The surface that this nanobody covers on its target, a BolA family transcriptional regulator from Gammaproteobacteria, is a helical face beside an exposed β-strand. Lysines and an arginine lie among its aliphatic and aromatic side chains, and the strand offers backbone groups for hydrogen bonding.

Target sequence: MSIQQSINASLKESFNPTELIIKNQSHLHKNHDEYRENSHFSVTIVSKCFEGISRINRHKMVYNSLRALLKKNIHALKIKAMTPQEYS

Starting nanobody: QVQLVEYGGGSVQAGGYLRLSCVASGSTFTIIYNGWYRQAPGKERELVASITDDGSTDYADSVKGRFTISRDNAKNTVYLQMNSLKPEDTAVYYCAAIVFRDELSLYWGQGTQVTVSS

Co-folded model of the target and the binder:
Amino acid sequence: MSIQQSINASLKESFNPTELIIKNQSHLHKNHDEYRENSHFSVTIVSKCFEGISRINRHKMVYNSLRALLKKNIHALKIKAMTPQEYS
Amino acid sequence: QVQLVEYGGGSVQAGGYLRLSCVASGSTFTIIYNGWYRQAPGKERELVASITDDGSTDYADSVKGRFTISRDNAKNTVYLQMNSLKPEDTAVYYCAAIVFRDELSLYWGQGTQVTVSS
Repeated sequence: MSIQQSINASLKESFNPTELIIKNQSHLHKNHDEYRENSHFSVTIVSKCFEGISRINRHKMVYNSLRALLKKNIHALKIKAMTPQEYS
Repeated sequence: QVQLVEYGGGSVQAGGYLRLSCVASGSTFTIIYNGWYRQAPGKERELVASITDDGSTDYADSVKGRFTISRDNAKNTVYLQMNSLKPEDTAVYYCAAIVFRDELSLYWGQGTQVTVSS
């Protein structure tokens, strides 16, 4: 299972999102000395699970669901967690 | 933009000790995770120790009982106390932080060399 597939599976299981957008942006950095395939991800996750939860706490929830993956060789990760109302 | 800068690396004899620090600077942010990672030549970067903002810690088995991670939130600084150093601990040590501002972002320091001679 690829790192991207693992992120997708974990977030779907934990949050049942209405939208989940994962972009692998590693190719935008391939001219860097530190280029590595599957190293740069941008994630937008939209879920009702975040309703009534502060922005920092919803992002901590997402961090916790991805802890094992973040121990691995992910060089850059950006995550934005939104409610369906914020997304629309 | 958050910058992480590691301090405290150097050379020491086996059985010695070093204390690393990593200072985070930049615009207003909240650090939710700090980690120390290391990379020896020809090897993959590995997690050494981590600490979350609630104080929970985790350690690699190879350093348990010898290394201690701690943080000073007022100074945005994370420390790694390394005792009973072994030649196998020789590596470049990197500080990492997961930071919240408007989104979560992972930042890395430039690294500091630790060399343990027998």

Residues are numbered sequentially along each chain, without an antibody scheme. All structures here are computed, and each change in binding is a model's judgment of the interface rather than a measurement.

At the start, binder Ile32, Tyr33, Ile98 and Leu104 gather around the target's helical Tyr63, while the backbone of the CDR3 loop pairs with target Leu77 and Ile79. Binder aspartates form salt bridges to target Lys60, Lys71 and Lys80. Each candidate makes one swap in the template, the best design so far, and is compared with it.

## Candidate 1: Ile32 to Asn

Swapping Ile32 to Asn in the binder's CDR1 makes predicted binding much weaker. Isoleucine rests against target Lys60 and Tyr63, whereas asparagine only grazes target Ile56, and neighbouring contacts rearrange. A polar amide is probably a poor cover for an aromatic ring and the hydrocarbon stem of a lysine.

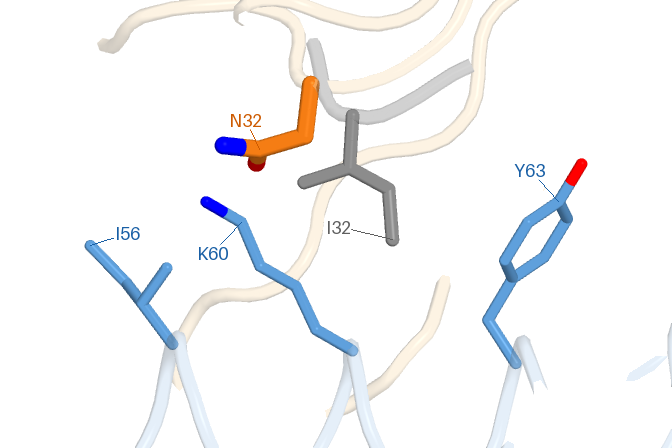
Binder Ile32 to Asn, with the old side chain in gray, the new one in orange, and target Ile56, Lys60 and Tyr63 in blue. Throughout, dashed lines are the polar contacts of just the one model drawn; the text goes by what most predictions agree on, which may be fewer bonds.

## Candidate 2: Leu104 to Ile

With Leu104 changed to Ile in CDR3, the binder ranks far lower. Leucine fits among target His59, Tyr63 and Ile79, and its backbone hydrogen-bonds to that of Ile79. The candidate cannot be placed reliably, so it is only a conjecture that branching closer to the backbone spoils the fit.

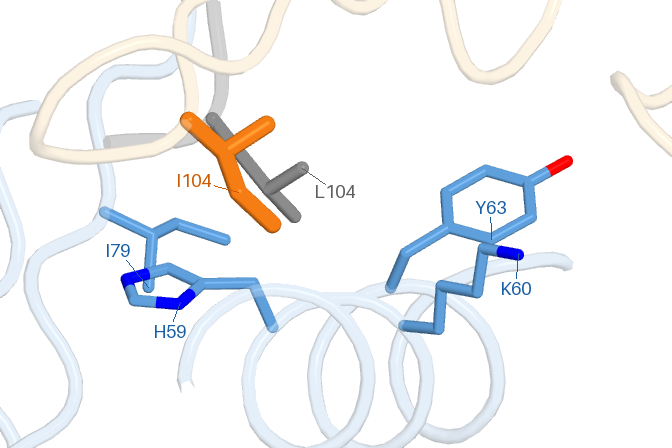
Binder Leu104 to Ile, with target His59, Lys60, Tyr63 and Ile79.

## Candidate 3: Phe100 to Pro

The CDR3 swap Phe100 to Pro ranks far below the template. The phenyl ring lies against target Arg55, Ile56 and His59, and no dependable complex emerges with proline. Proline restricts the backbone and lacks an amide hydrogen, either of which could distort the loop.

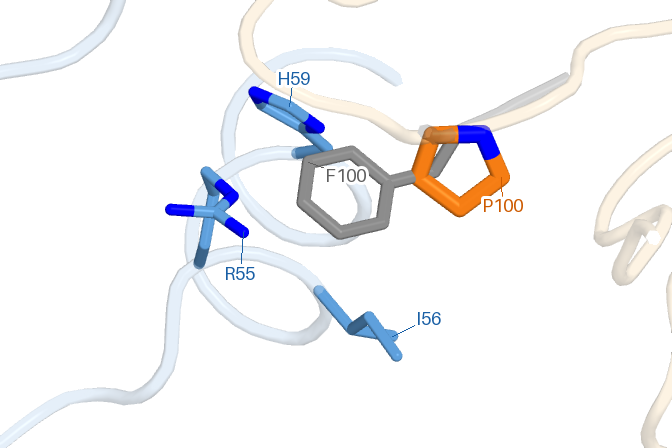
Binder Phe100 to Pro, with target Arg55, Ile56 and His59.

## Candidate 4: Glu103 to Leu

Changing binder Glu103 to Leu, also in CDR3, gives much weaker predicted binding. Glutamate lies along Lys78 and Lys80 of the target strand, while leucine touches only Lys78. A branched, uncharged side chain may be less able to follow these flexible lysines.

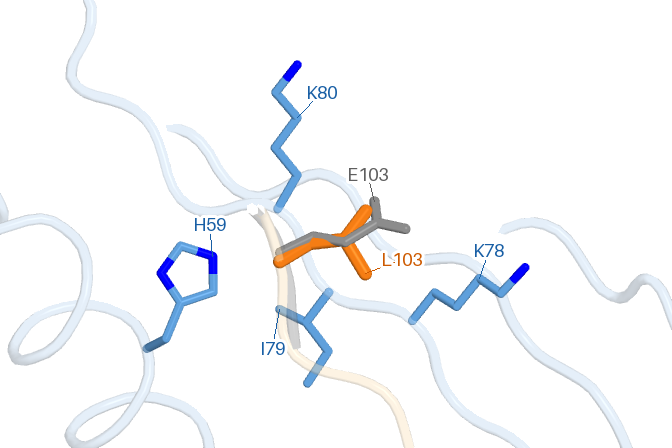
Binder Glu103 to Leu, with target His59, Lys78, Ile79 and Lys80.

## Candidate 5: Leu104 to Ala

Binder Leu104 to Ala leaves the ranking essentially unchanged, and the template stays. Alanine gives up side-chain contact with target Ile79 but keeps the backbone bond to it, still touches target His59 and Tyr63, and adds a hydrogen bond from its backbone to Tyr63. Binder Ile32 and Tyr33 lose contact with that ring. Leucine's full bulk appears dispensable, perhaps because gains offset losses.

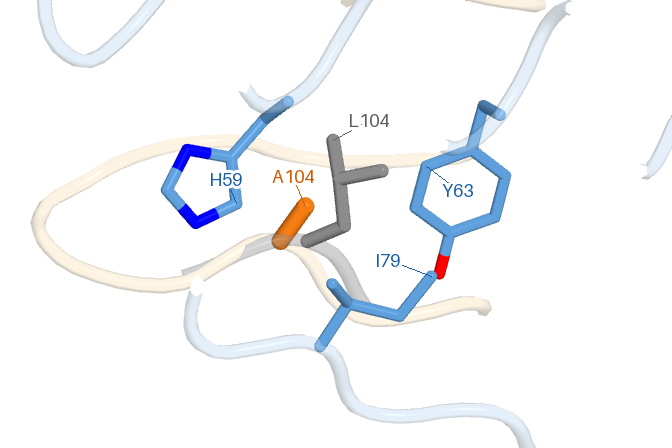
Binder Leu104 to Ala, with target His59, Tyr63 and Ile79.

## Candidate 6: Tyr33 to Ile

When binder Tyr33 in CDR1 becomes Ile, predicted binding is far weaker. The original ring leans on target Tyr63, and the candidate's position on the target is uncertain. A short, branched side chain plausibly cannot replace a broad aromatic face.

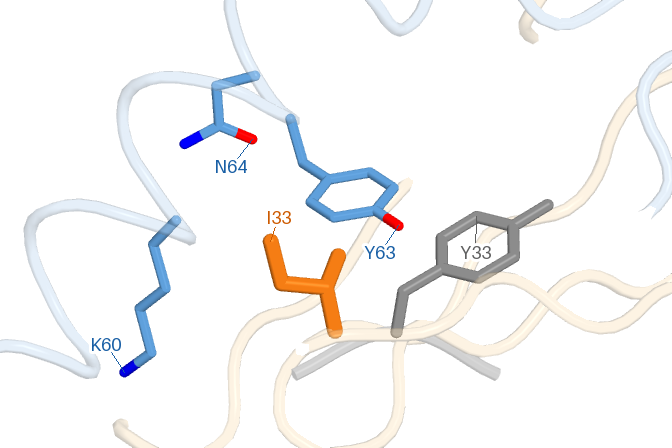
Binder Tyr33 to Ile, with target Lys60, Tyr63 and Asn64.

## Candidate 7: Tyr33 to Trp

Binder Tyr33 to Trp ranks higher, and this candidate becomes the template. Tryptophan keeps the contact with target Tyr63, adds a hydrogen bond to it and reaches target Leu70. The binder's framework Tyr37 also meets Leu70 and hydrogen-bonds to its backbone. The larger ring system seems to help by spanning more of the helical face.

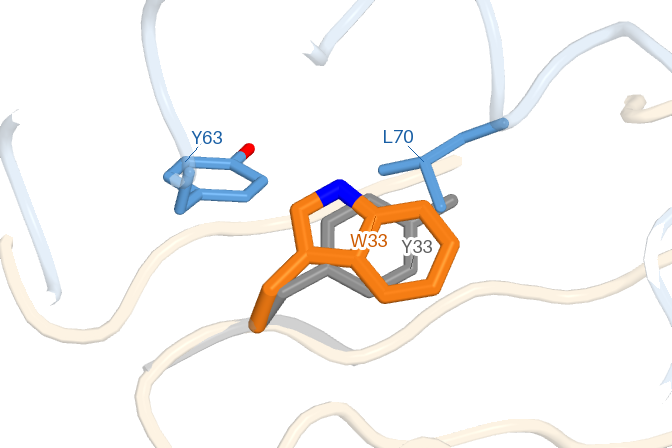
Binder Tyr33 to Trp, with target Tyr63 and Leu70.

## Candidate 8: Leu106 to Tyr

Swapping Leu106 to Tyr in CDR3 sends the binder far lower in rank. Leucine's backbone hydrogen-bonds to that of target Leu77, and the tyrosine candidate yields no trustworthy arrangement. The ring may be too large to let the backbones pair.

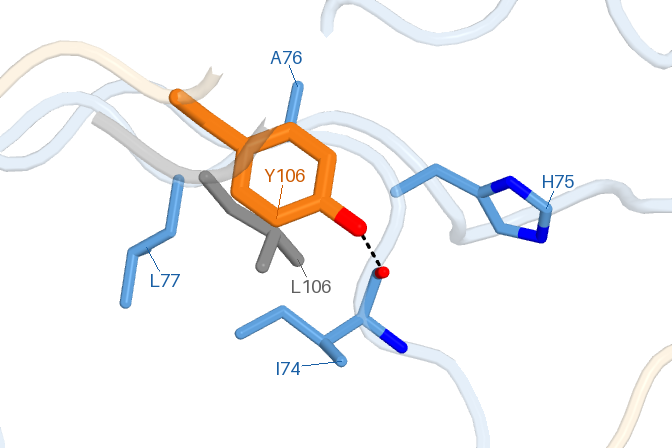
Binder Leu106 to Tyr, with target Ile74, His75, Ala76 and Leu77.

## Candidate 9: Ser105 to Gln

With binder Ser105 changed to Gln in CDR3, predicted binding is stronger, and the swap joins Trp33 in the template. Serine only brushes target Leu77 and Lys78, whereas glutamine settles against Lys78. Its extra reach probably accounts for the gain, which comes even though binder Tyr37 loses its side-chain contact with target Leu70.

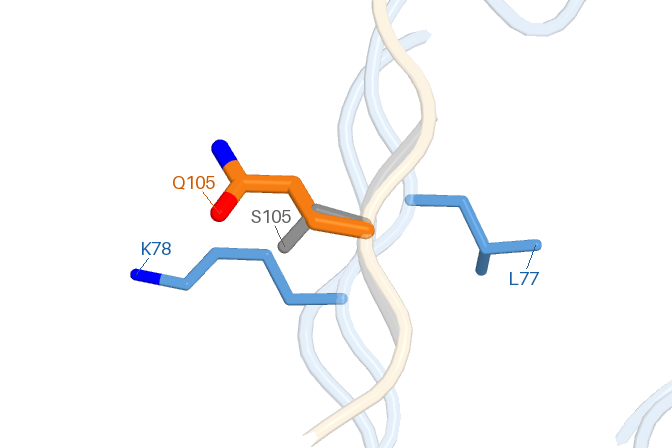
Binder Ser105 to Gln, with target Leu77 and Lys78.

## Candidate 10: Gln105 to Ile

Binder Gln105 to Ile ranks about level with the template, which keeps glutamine. Either side chain lies against target Lys78, and binder Glu103 also touches that lysine in the candidate. This suggests that position 105 needs enough surface to meet the lysine more than it needs an amide.

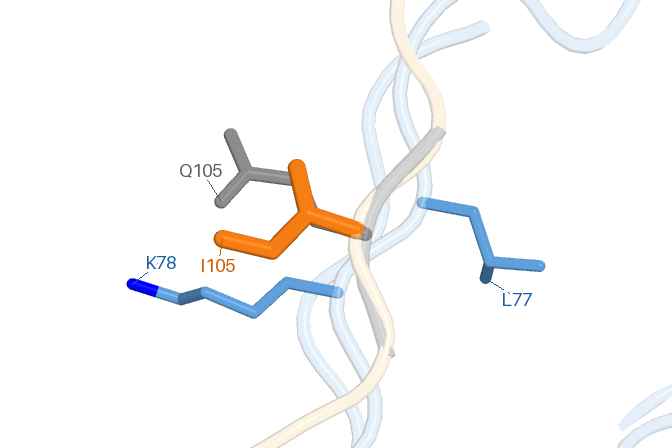
Binder Gln105 to Ile, with target Leu77 and Lys78.

## Candidate 11: Leu104 to Ile

Binder Leu104 to Ile, now made alongside Trp33 and Gln105, ranks lower. Isoleucine keeps the contacts with target His59 and Ile79, including the backbone bond, but loses target Tyr63. A backbone hydrogen bond between binder Asp102 and target Lys80 also disappears. Since alanine is tolerated in the starting design, awkward branching is a likelier cause than lost surface alone.

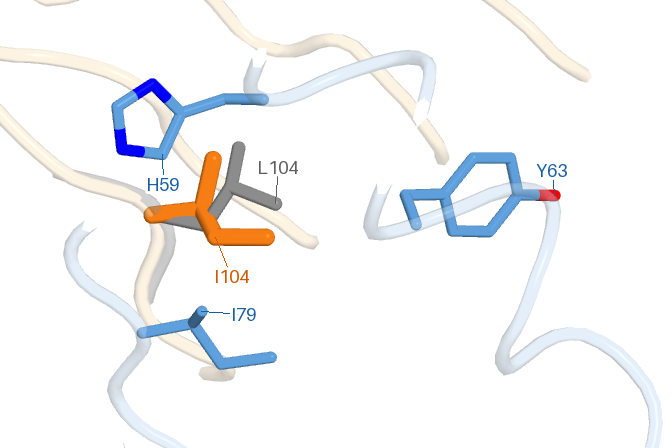
Binder Leu104 to Ile, with target His59, Tyr63 and Ile79.

## Candidate 12: Ile98 to Tyr

Changing Ile98 to Tyr near the start of the binder's CDR3 makes predicted binding much weaker. Tyrosine retains isoleucine's contacts with target Tyr63 and Leu70 and adds target Leu77. However, Leu70 loses both its contact with binder Trp33 and its hydrogen bond from binder Tyr37. The ring appears to make room for itself at the expense of useful neighbours.

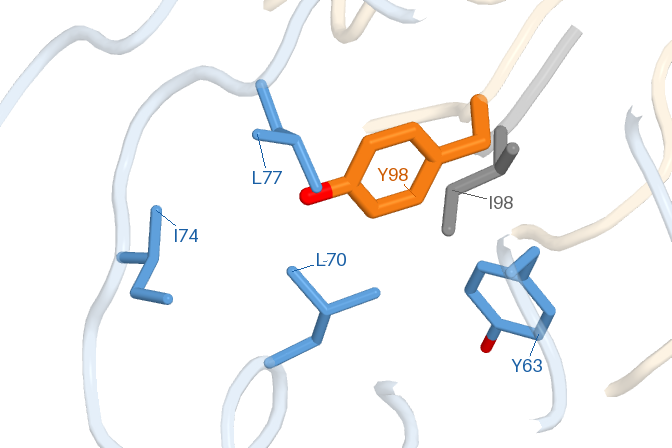
Binder Ile98 to Tyr, with target Tyr63, Leu70, Ile74 and Leu77.

## Candidate 13: Leu106 to Met

The binder with Leu106 swapped to Met ranks far lower. The backbone bond to target Leu77 survives, while target Lys78 trades contact with binder Gln105 for contact with Glu103, and binder Leu47 meets target Lys71. These modest shifts do not explain so large a drop.

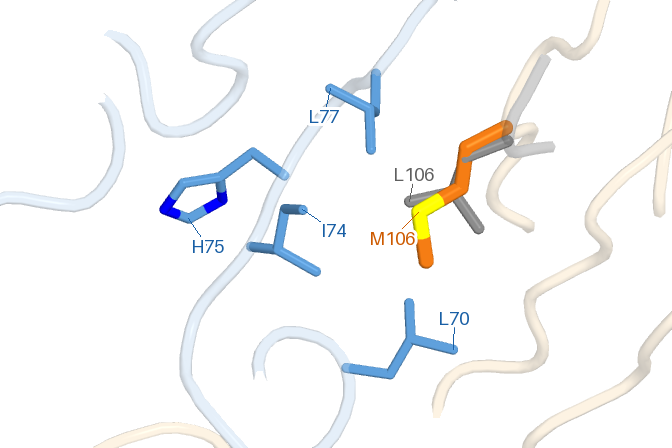
Binder Leu106 to Met, with target Leu70, Ile74, His75 and Leu77.

## Candidate 14: Phe100 to Thr

After binder Phe100 is changed to Thr, predicted binding is much the same, and the swap is not kept. Threonine loses target Arg55, still touches target Ile56 and His59, and hydrogen-bonds to the histidine. Among other shifts, binder Leu104 exchanges target Tyr63 for Val62. The new polar bond may compensate for the missing ring.

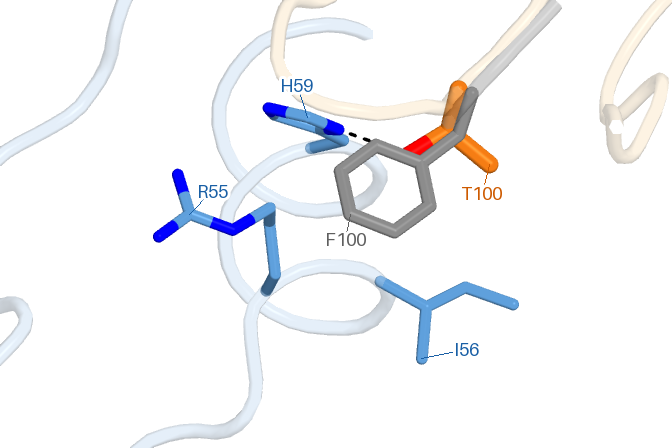
Binder Phe100 to Thr, with target Arg55, Ile56 and His59.

## Candidate 15: Leu104 to Tyr

Binder Leu104 to Tyr ranks far below the template. Leucine sits between the target's helical His59 and Tyr63 and its strand residue Ile79. The candidate has no reliable placement, but the space between helix and strand is probably too tight for a phenol ring.

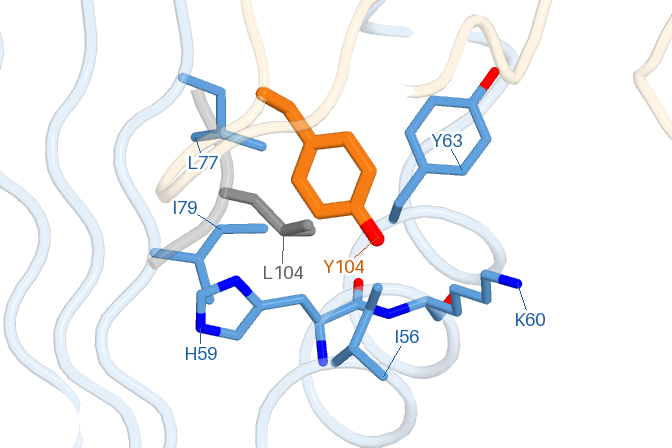
Binder Leu104 to Tyr, with target Ile56, His59, Lys60, Tyr63, Leu77 and Ile79.

## Candidate 16: Glu103 to Met

Swapping binder Glu103 to Met makes no appreciable difference to predicted binding, so glutamate stays. In this template both side chains rest against target Lys80, which implies that the negative charge is not essential. Length and flexibility may be what separates them from leucine, although that swap is made in a different template.

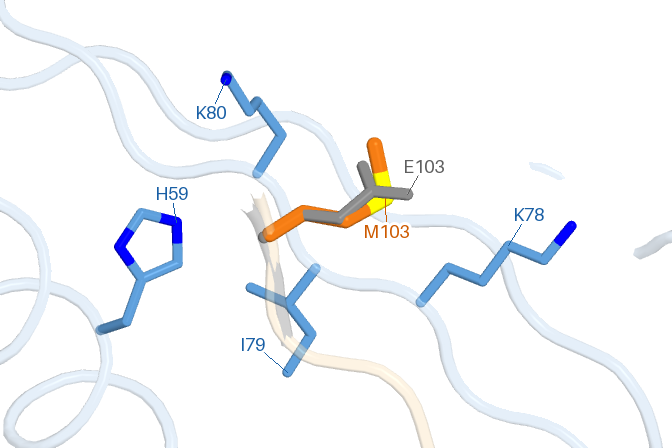
Binder Glu103 to Met, with target His59, Lys78, Ile79 and Lys80.

## Candidate 17: Phe100 to Ser

With Phe100 changed to Ser, the binder ranks higher and becomes the template. Serine gives up target Arg55 and Ile56 but stays against His59 and hydrogen-bonds to it. Binder Glu103 gains target Lys78 and Ile79, and binder Leu104 adds target Val62 while keeping Tyr63, which it loses in the threonine candidate. Binder Ile98 parts from Tyr63, and binder Asp102 loses its backbone bond with target Lys80. A small hydroxyl side chain may let the loop settle better overall.

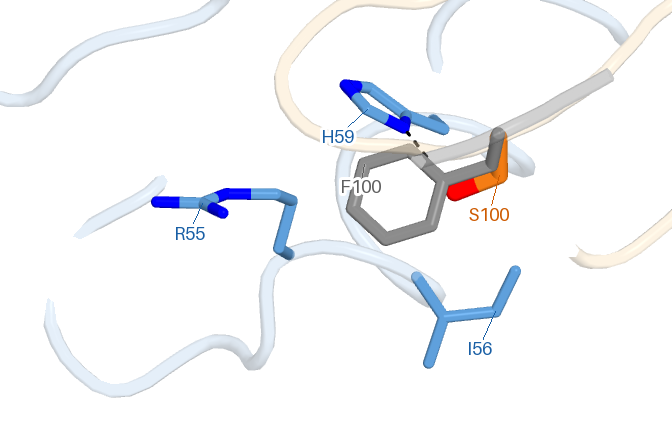
Binder Phe100 to Ser, with target Arg55, Ile56 and His59.

## Candidate 18: Leu106 to Asp

Binder Leu106 to Asp gives far weaker predicted binding. Leucine pairs through its backbone with target Leu77, and the candidate's complex is too uncertain to show new contacts. Although the target is rich in lysines, a carboxylate may be costly to strip of water beside this largely nonpolar stretch of the strand.

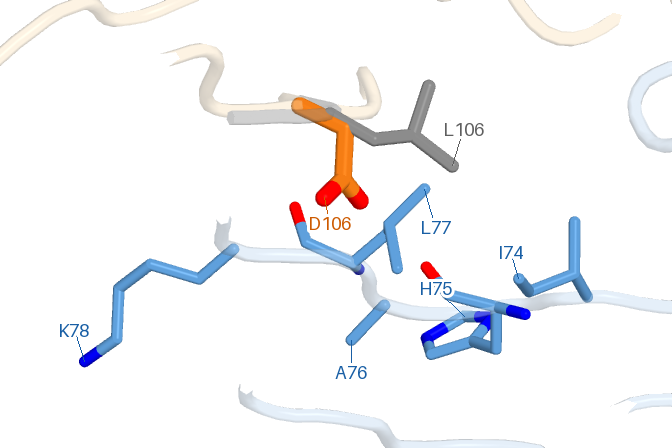
Binder Leu106 to Asp, laid onto the template's pose, with target Ile74, His75, Ala76, Leu77 and Lys78.

## The resulting design

The best design overall is candidate 17, which carries Tyr33 to Trp, Phe100 to Ser and Ser105 to Gln. It ranks far higher than the starting nanobody, and its interface is predicted with confidence.

Final nanobody: QVQLVEYGGGSVQAGGYLRLSCVASGSTFTIIWNGWYRQAPGKERELVASITDDGSTDYADSVKGRFTISRDNAKNTVYLQMNSLKPEDTAVYYCAAIVSRDELQLYWGQGTQVTVSS

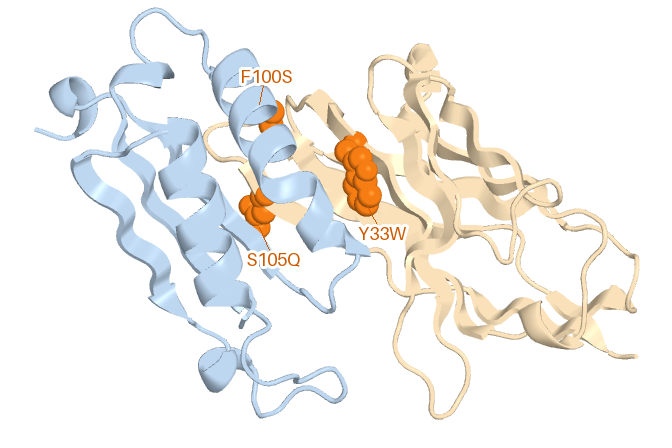
The whole final complex, with the target in pale blue, the binder in pale orange, and the side chains that differ from the start as orange spheres.

## What the target asks of a binder

On the helical face, the predictions favor nonpolar cover for target Tyr63 and Leu70. Binder Trp33 spans both, flanked by isoleucines at 32 and 98, while a small hydroxyl side chain at binder position 100, preferably serine, hydrogen-bonds to target His59. The final model also has salt bridges from binder Asp53 and Asp102 to target Lys60 and Arg55, and hydrogen bonds from framework Tyr37 and Trp108 to the target backbone, though no swap tests these positions.

Along the strand, the predictions favor backbone pairing of binder positions 104 and 106 with target Ile79 and Leu77. Leucine suits both, with alanine tolerated at 104. Beside target Lys78 and Lys80, binder position 103 takes a long, flexible glutamate or methionine, and position 105 does better with glutamine or isoleucine than with serine.

The choices to avoid in the binder, by these predictions, are asparagine at 32, isoleucine at 33 or 104, tyrosine at 98 or 104, proline at 100 and leucine at 103. Binder Leu106 is best left alone, since aromatic, acidic and even similarly nonpolar replacements all rank far lower.